# Side chains at the interface of a minibinder and an ArsR-type protein

The target is an HTH arsR-type domain-containing protein from Actinomycetota: MSSDPVVAAAELFRALGAPARLTILRELTAGPRCVHELVTATEASQSLVSQHLRVLRGARLVRSERRGREIEYSLMDVHVGHLVEDALAHIGEDGAAQPGDAPDPTLDEGRSPAHEPASTRKDLP

The starting design is a 63-residue minibinder: SKDELIIKFARFLEALKEGKPEKEIDKAYDEAIKEYRKEYNEDLSEHEILMKLFDAYDYLVSQ

Co-folded model of the target and the binder:
């Protein structure tokens, strides 16, 4: 486990950086879901959903529990839910998905930093 | 056989990595699940089987 919490948080944010995984996490903010329900919500195959759950579990964003004959997933804790909801709320204030509410121009972040993160993967194939 | 399971699961992982069409990924997935059930007599859902295979793979590549 990294002793640097900034490095650990960066790994967590990498796990959040996929639309399908954010869709899964958003579904889980409304309560626990079995895998079948997550397949429906993401409109992805079960194999792809299982791969996303592998990533989310490894990042400690979700946990699973047997409920009868099914496996249910839920958010690891309320902080994960707040993180996801805050991100989505921020995007909604940017006006990209909310035609009924005019965005506040002073709250529009504009473009994120013009540069990619400084780290370059030296051993990435 | 266990060797056939390794091969079929590797095909599934490769299809995922290469972004193959979903039908092809699902075919490789089904073949791996079917092979697992031939090799092991466990009452597990397909999701549970896949998570066990991921865990085994992740362990091996971390060695």
């Amino acid at each position: 486990m990294s002793s640097d919490p900034v490095v650990a948080a960066a790994e967590l944010f990498r796990a959040l950086g996929a639309p399908a995984r954010l869709t899964i996490l958003r579904e889980l903010t409304a309560g626990p879901r079995c895998v079948h329900e997550l397949v429906t919500a993401t409109e992805a195959s079960q194999s792809l959903v299982s791969q996303h759950l592998r990533v989310l579990r490894g990042a400690r964003l979700v946990r699973s529990e047997r409920r009868g004959r099914e496996i249910e997933y839920s958010l690891m804790d309320v902080h994960v839910g707040h993180l996801v909801e805050d991100a989505l709320a921020h995007i909604g204030e940017d006006g990209a998905a909310q035609p009924g509410d005019a965005p506040d121009p002073t709250l529009d972040e504009g473009r994120s930093p013009a540069h990619e993160p400084a780290s370059t993967r030296k051993d990435l194939p | 056989s266990k060797d056939e399971l390794i091969i079929k699961f590797a095909r599934f992982l490769e299809a995922l990595k290469e972004g193959k069409p979903e039908k092809e990924i699902d075919k490789a997935y089904d073949e791996a699940i079917k092979e697992y059930r031939k090799e092991y007599n466990e009452d597990l859902s397909e999701h549970e089987i896949l998570m066990k295979l991921f865990d085994a793979y992740d362990y091996l590549v971390s060695q």

The site centers on a target helix that includes Gln46 through Arg57, flanked by Val35, the loop residues Ser45 and Arg69, and the strand residues Arg66, Ile71 and Tyr73. The binder faces it with three helices and a loop.

All structures and binding effects here come from computation, not experiment. Each mutant is built on and compared with the reference, meaning the best design so far.

## Helix 3 and its neighbors

Problem: What does L50E do in the binder's third helix?

Solution: It is predicted to weaken binding sharply. Binder Leu50 rests against target Ser47 and Ser50, but with glutamate there, no reliable complex emerges. Burying a charge with no opposite charge beside it is a likely cost.

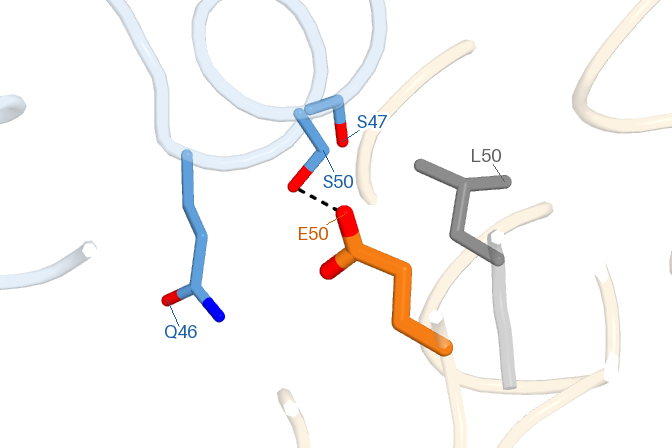
L50E near target Gln46, Ser47 and Ser50, with the old side chain gray, the new one orange and target residues blue. Only one of the repeated predictions is pictured each time, with dashes for its possible hydrogen bonds; the text follows the consensus of the predictions, so the two can differ.

Problem: What about L50Y, together with E46D?

Solution: Predicted binding is about the same, so the reference stays. Binder Tyr50 lies against target Ser50 and Gln51, while position 46 still grazes target Gln46. Binder Met51 gains a contact and Phe12, Tyr29 and Phe54 give some up, suggesting that the ring fits through a trade.

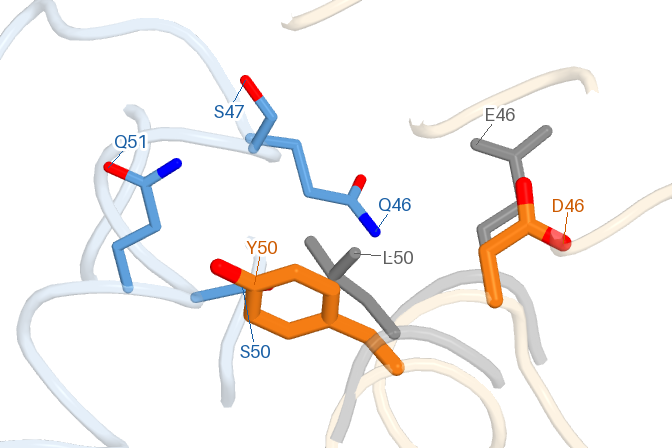
L50Y and E46D beside target Gln46, Ser47, Ser50 and Gln51.

Problem: How do D43R in the loop and H47M in helix 3 fare?

Solution: The pair is predicted to weaken binding greatly, and its placement is uncertain. In the reference, binder Asp43 forms a salt bridge with target Arg69, and binder His47 hydrogen-bonds to target Ser50 and Tyr73. Arginine would face a like charge and methionine cannot replace those bonds, so either could be responsible.

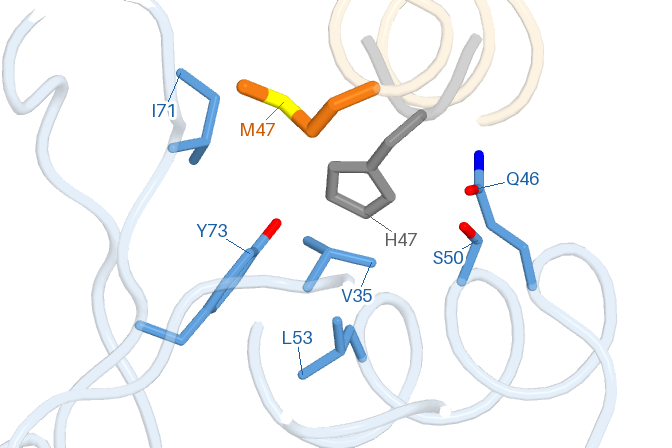
H47M laid onto the reference pose, among target Val35, Ser50, Leu53 and Tyr73.

Problem: What happens when L13M in helix 1 accompanies E46D?

Solution: This mutant is predicted to strengthen binding greatly and becomes the reference, carrying both substitutions forward. Binder Met13 brushes target Arg54, where leucine had no lasting contact, and Asp46 stays marginal. Binder Ile25 now meets target Leu48, while binder Leu50 leaves target Ser47. These small shifts do not readily explain the gain, and neither substitution is tested alone.

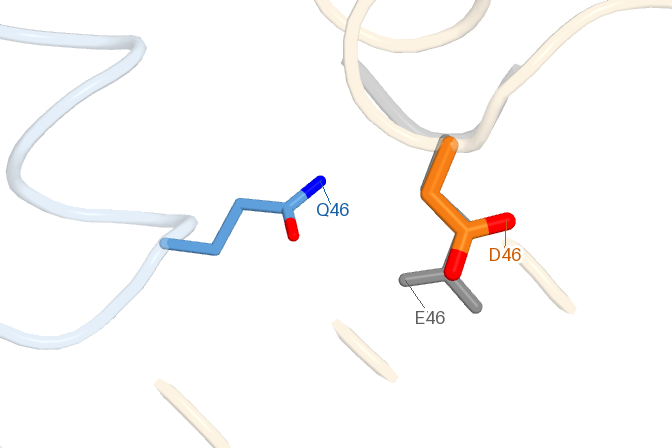
E46D next to target Gln46.

Problem: What comes of F12M in helix 1 with D55S in helix 3?

Solution: Binding is predicted to weaken severely, with no dependable bound arrangement. Binder Phe12 normally covers target Ser47, and binder Asp55 pairs with target Arg57. The mutant gives up a rigid ring and a complementary charge at once, so their effects cannot be separated.

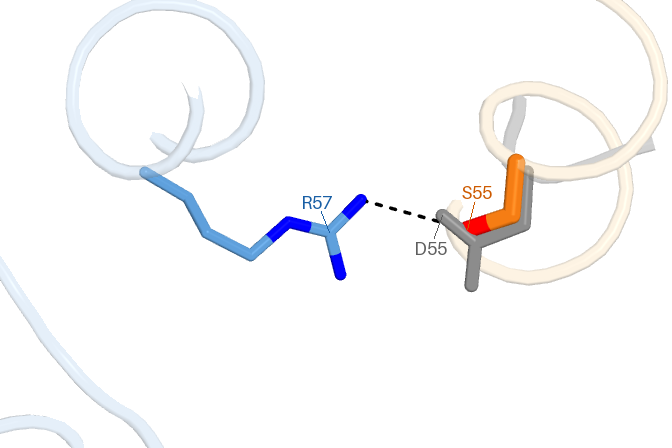
D55S next to target Arg57.

Problem: How does position 50 respond to L50V?

Solution: Valine is predicted to strengthen binding and joins the reference. Binder Leu50 presses against target Ser50, whereas Val50 only skims it, so added contact is not the explanation. Given the glutamate and tyrosine mutants, this spot may accept uncharged side chains of several sizes, with a compact one fitting most easily.

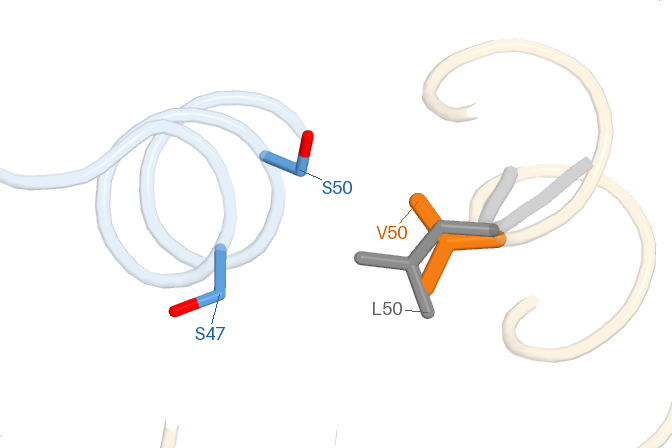
L50V beside target Ser47 and Ser50.

Problem: What do two polar substitutions, F12T and M51Q, do?

Solution: They are predicted to weaken binding markedly. Binder Thr12 loses the ring's contact with target Ser47. In helix 3, Met51 lay along target Arg54 and Arg57, while its replacement hydrogen-bonds to Arg57 and the backbone of target Ser50. The new bonds apparently cannot offset the losses, which include binder Asp43's salt bridge.

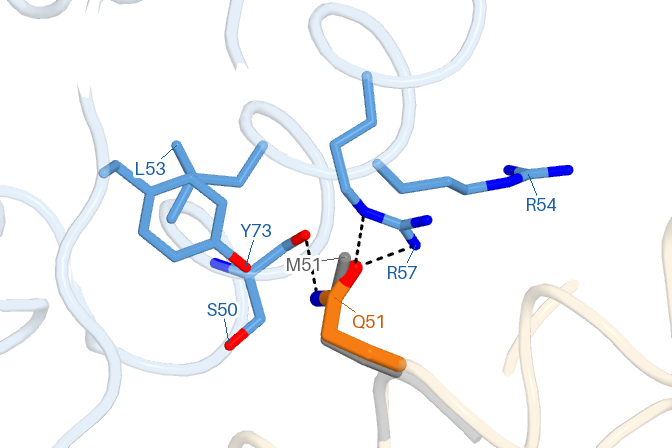
M51Q among target Ser50, Leu53, Arg54, Arg57 and Tyr73.

Problem: What is the effect of H47T alone?

Solution: Predicted binding weakens drastically, and the binder cannot be placed with confidence. Its His47 nestles among target Val35, Ser50, Leu53 and Tyr73, hydrogen-bonding to the serine and tyrosine. Threonine is probably too short to do the same. As methionine also appears in a poorly ranked mutant, the pocket may need both reach and polarity.

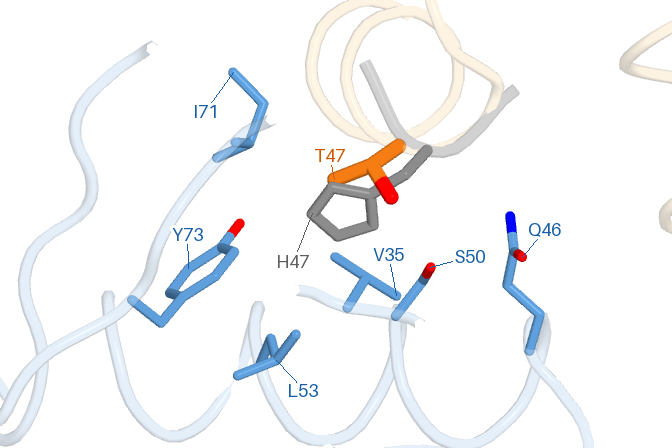
H47T laid onto the reference pose, among target Val35, Ser50, Leu53 and Tyr73.

## Around target Gln51 and the nearby arginines

Problem: How does L16F play out in helix 1?

Solution: It is predicted to weaken binding. Binder Leu16 touches target Gln51, and phenylalanine extends to target Leu48 and His52 too. However, binder Met51 loses its hold on target Arg54. The larger ring may shift the binder, gaining local contact at a cost elsewhere.

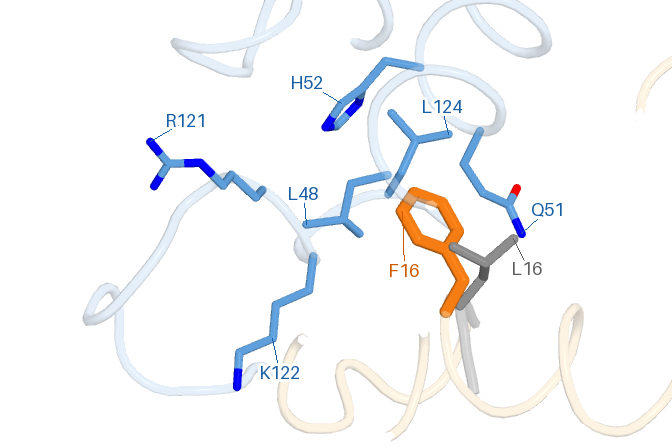
L16F near target Leu48, Gln51 and His52, with the old binder laid onto the new pose.

Problem: What follows from E22F in helix 2 and F54Y in helix 3?

Solution: Together they are predicted to weaken binding substantially. Binder Phe22 still meets target Leu48 but cannot make glutamate's hydrogen bonds to target Ser45. Binder Tyr54 keeps target Gln51 and Arg54 while losing Ser50. Both the missing bonds and the added hydroxyl are plausible costs.

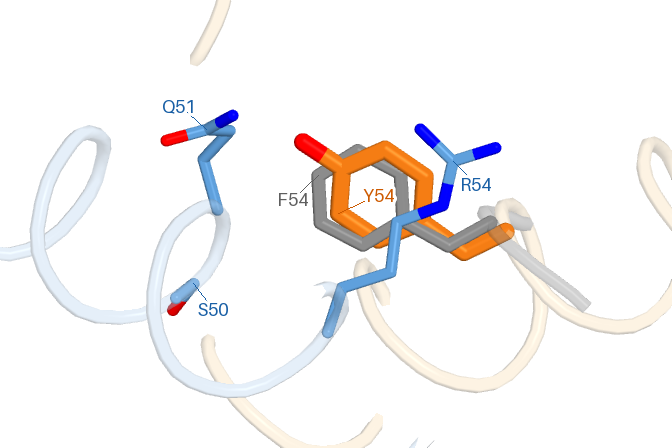
F54Y beside target Ser50, Gln51 and Arg54.

Problem: How does helix 3 take M51V with D55Y?

Solution: The prediction is much weaker binding, without a trustworthy pose. In the reference, binder Met51 lines target Arg54 and Arg57, and binder Asp55 balances the latter's charge. Arginine offers both a hydrocarbon stem and a charged tip, and this mutant may lose its match to each.

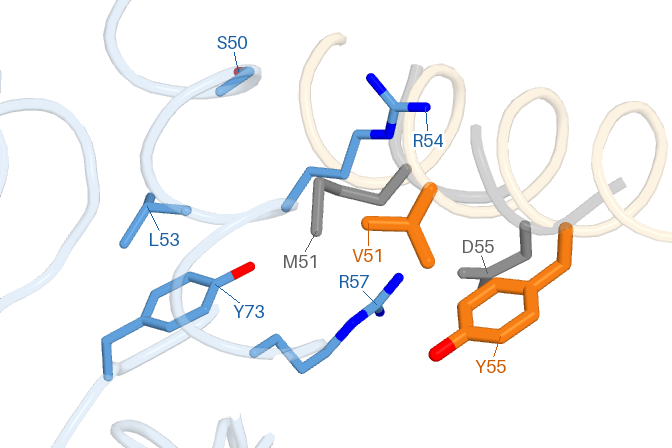
M51V and D55Y laid onto the reference pose, near target Leu53, Arg54 and Arg57.

## Helix 2 and the flanks of the site

Problem: What does D26Y change in helix 2?

Solution: Predicted binding is essentially unchanged, and the reference keeps aspartate. Binder Asp26 hydrogen-bonds to target Ser45 and Ser47, which tyrosine merely brushes. Those bonds may bring little net benefit, perhaps because water can replace them.

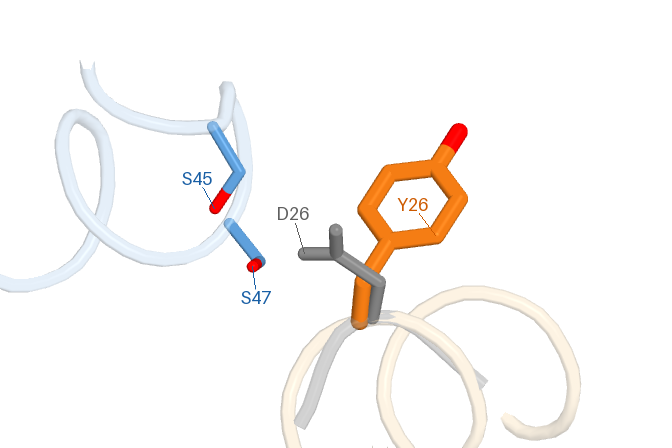
D26Y beside target Ser45 and Ser47.

Problem: What about two aromatic substitutions, M13W and D58Y?

Solution: They are predicted to weaken binding considerably. Binder Met13 grazes target Arg54, and Asp58 in binder helix 3 forms a salt bridge with it. Neither new ring keeps a lasting contact with the target, so the extra bulk seems to offer nothing for the lost charge pair.

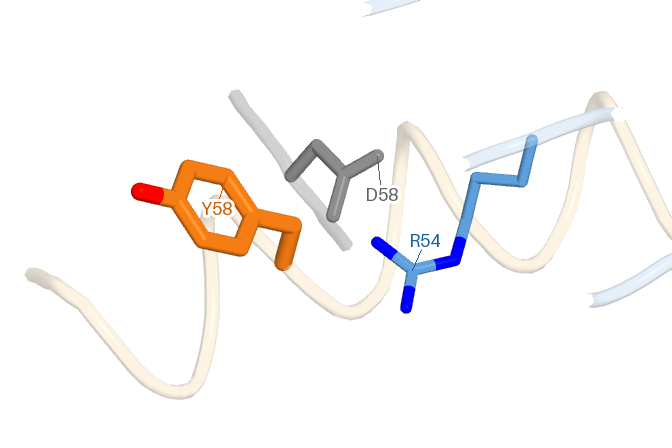
D58Y next to target Arg54.

Problem: How do the neighboring substitutions I25S and D26L fare?

Solution: Binding is expected to weaken steeply. Binder Ser25 loses isoleucine's contact with target Leu48, and binder Leu26 leans on target Ser45 without hydrogen bonds. Since D26Y sheds those bonds harmlessly, suspicion falls on position 25, though leucine could carry its own penalty.

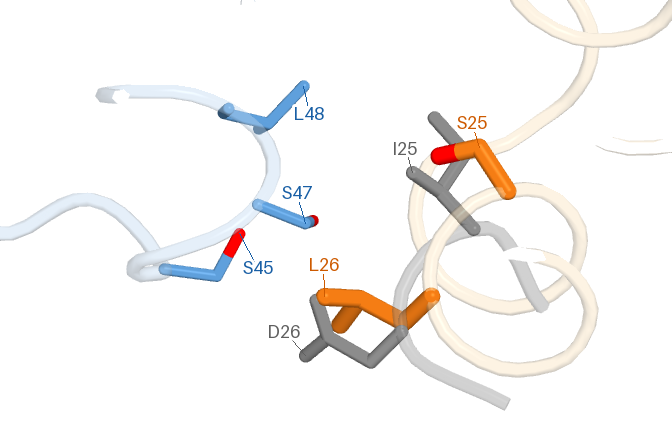
I25S and D26L near target Ser45, Ser47 and Leu48.

Problem: What results from Y29K in helix 2 with L44Q in the loop?

Solution: This pair is predicted to weaken binding by a wide margin. Binder Lys29 stays against target Ser47 but lacks tyrosine's hydrogen bond to target Gln46, and position 44 loses a faint contact with target Arg66. Binder Ile25 and Asp26 also lose contacts, hinting that helix 2 sits less snugly.

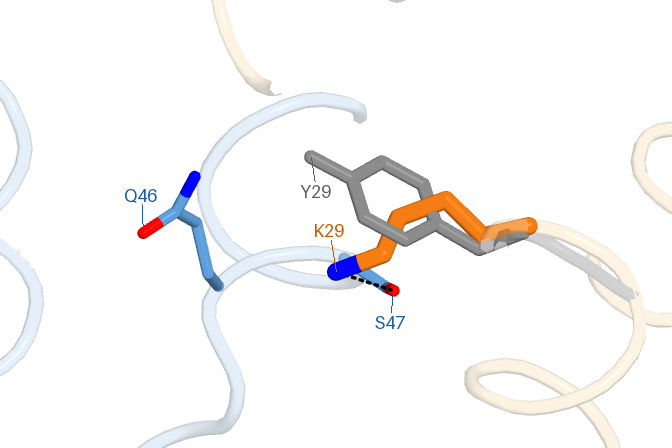
Y29K near target Gln46 and Ser47, with the old binder laid onto the new pose.

## Binder position 54 on the target helix

Problem: What happens with the conservative pair E22D and F54W?

Solution: It is predicted to weaken binding. Binder Trp54 covers target Ser50, Gln51 and Arg54, as phenylalanine does. The shorter binder Asp22 loses the hydrogen bonds to target Ser45 and hardly reaches Leu48. Lost reach is a plausible cause, although tryptophan's bulk may contribute.

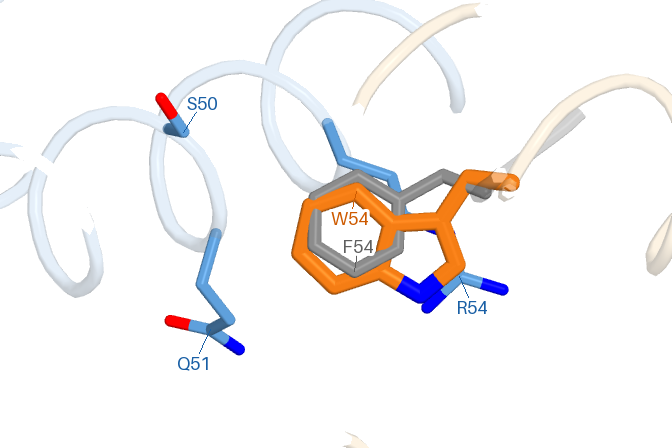
F54W beside target Ser50, Gln51 and Arg54.

Problem: What do the acidic substitutions L44E and F54E do at this arginine-rich site?

Solution: They are predicted to weaken binding greatly. Binder Glu44 loses leucine's light touch on target Arg66. Binder Glu54 leaves target Ser50 and Gln51 and forms a salt bridge with Arg57, while binder Asp55 loses its own. The mutant seems to swap one bridge for another while sacrificing aromatic packing.

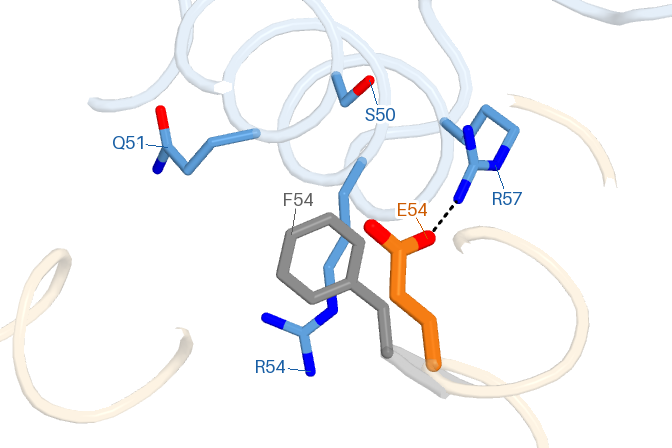
F54E among target Ser50, Gln51, Arg54 and Arg57.

## What this target wants from a binder

The best design carries L13M, E46D and L50V: SKDELIIKFARFMEALKEGKPEKEIDKAYDEAIKEYRKEYNEDLSDHEIVMKLFDAYDYLVSQ

Its interface is modelled with confidence, and it is predicted to bind far more strongly than the starting design.

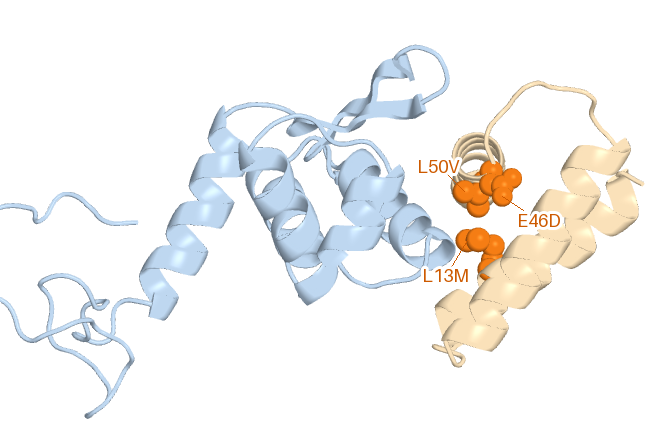
The final complex, with the target pale blue, the binder pale orange and the L13M, E46D and L50V side chains as orange spheres.

At the center, the predictions favor histidine at binder position 47, filling the pocket by target Val35 and Leu53 while bonding to Ser50 and Tyr73. Position 50 does best with a small, uncharged valine, and position 16 prefers leucine to phenylalanine. Met13 and Asp46 are favored as a pair.

The remaining preferences rest on double mutants and are less certain. Binder Phe12, Ile25, Met51 and Phe54 supply nonpolar cover for the target helix. Binder Glu22 and Tyr29 have the reach to hydrogen-bond with target Ser45 and Gln46, and aspartates at binder positions 43, 55 and 58 meet target Arg69, Arg57 and Arg54.

The predictions argue against a negative charge at position 50, polar replacements for the packing residues, and removing the acids that face arginines. Extra bulk or a new hydrogen bond is not enough to improve predicted binding when it disturbs the contacts around it.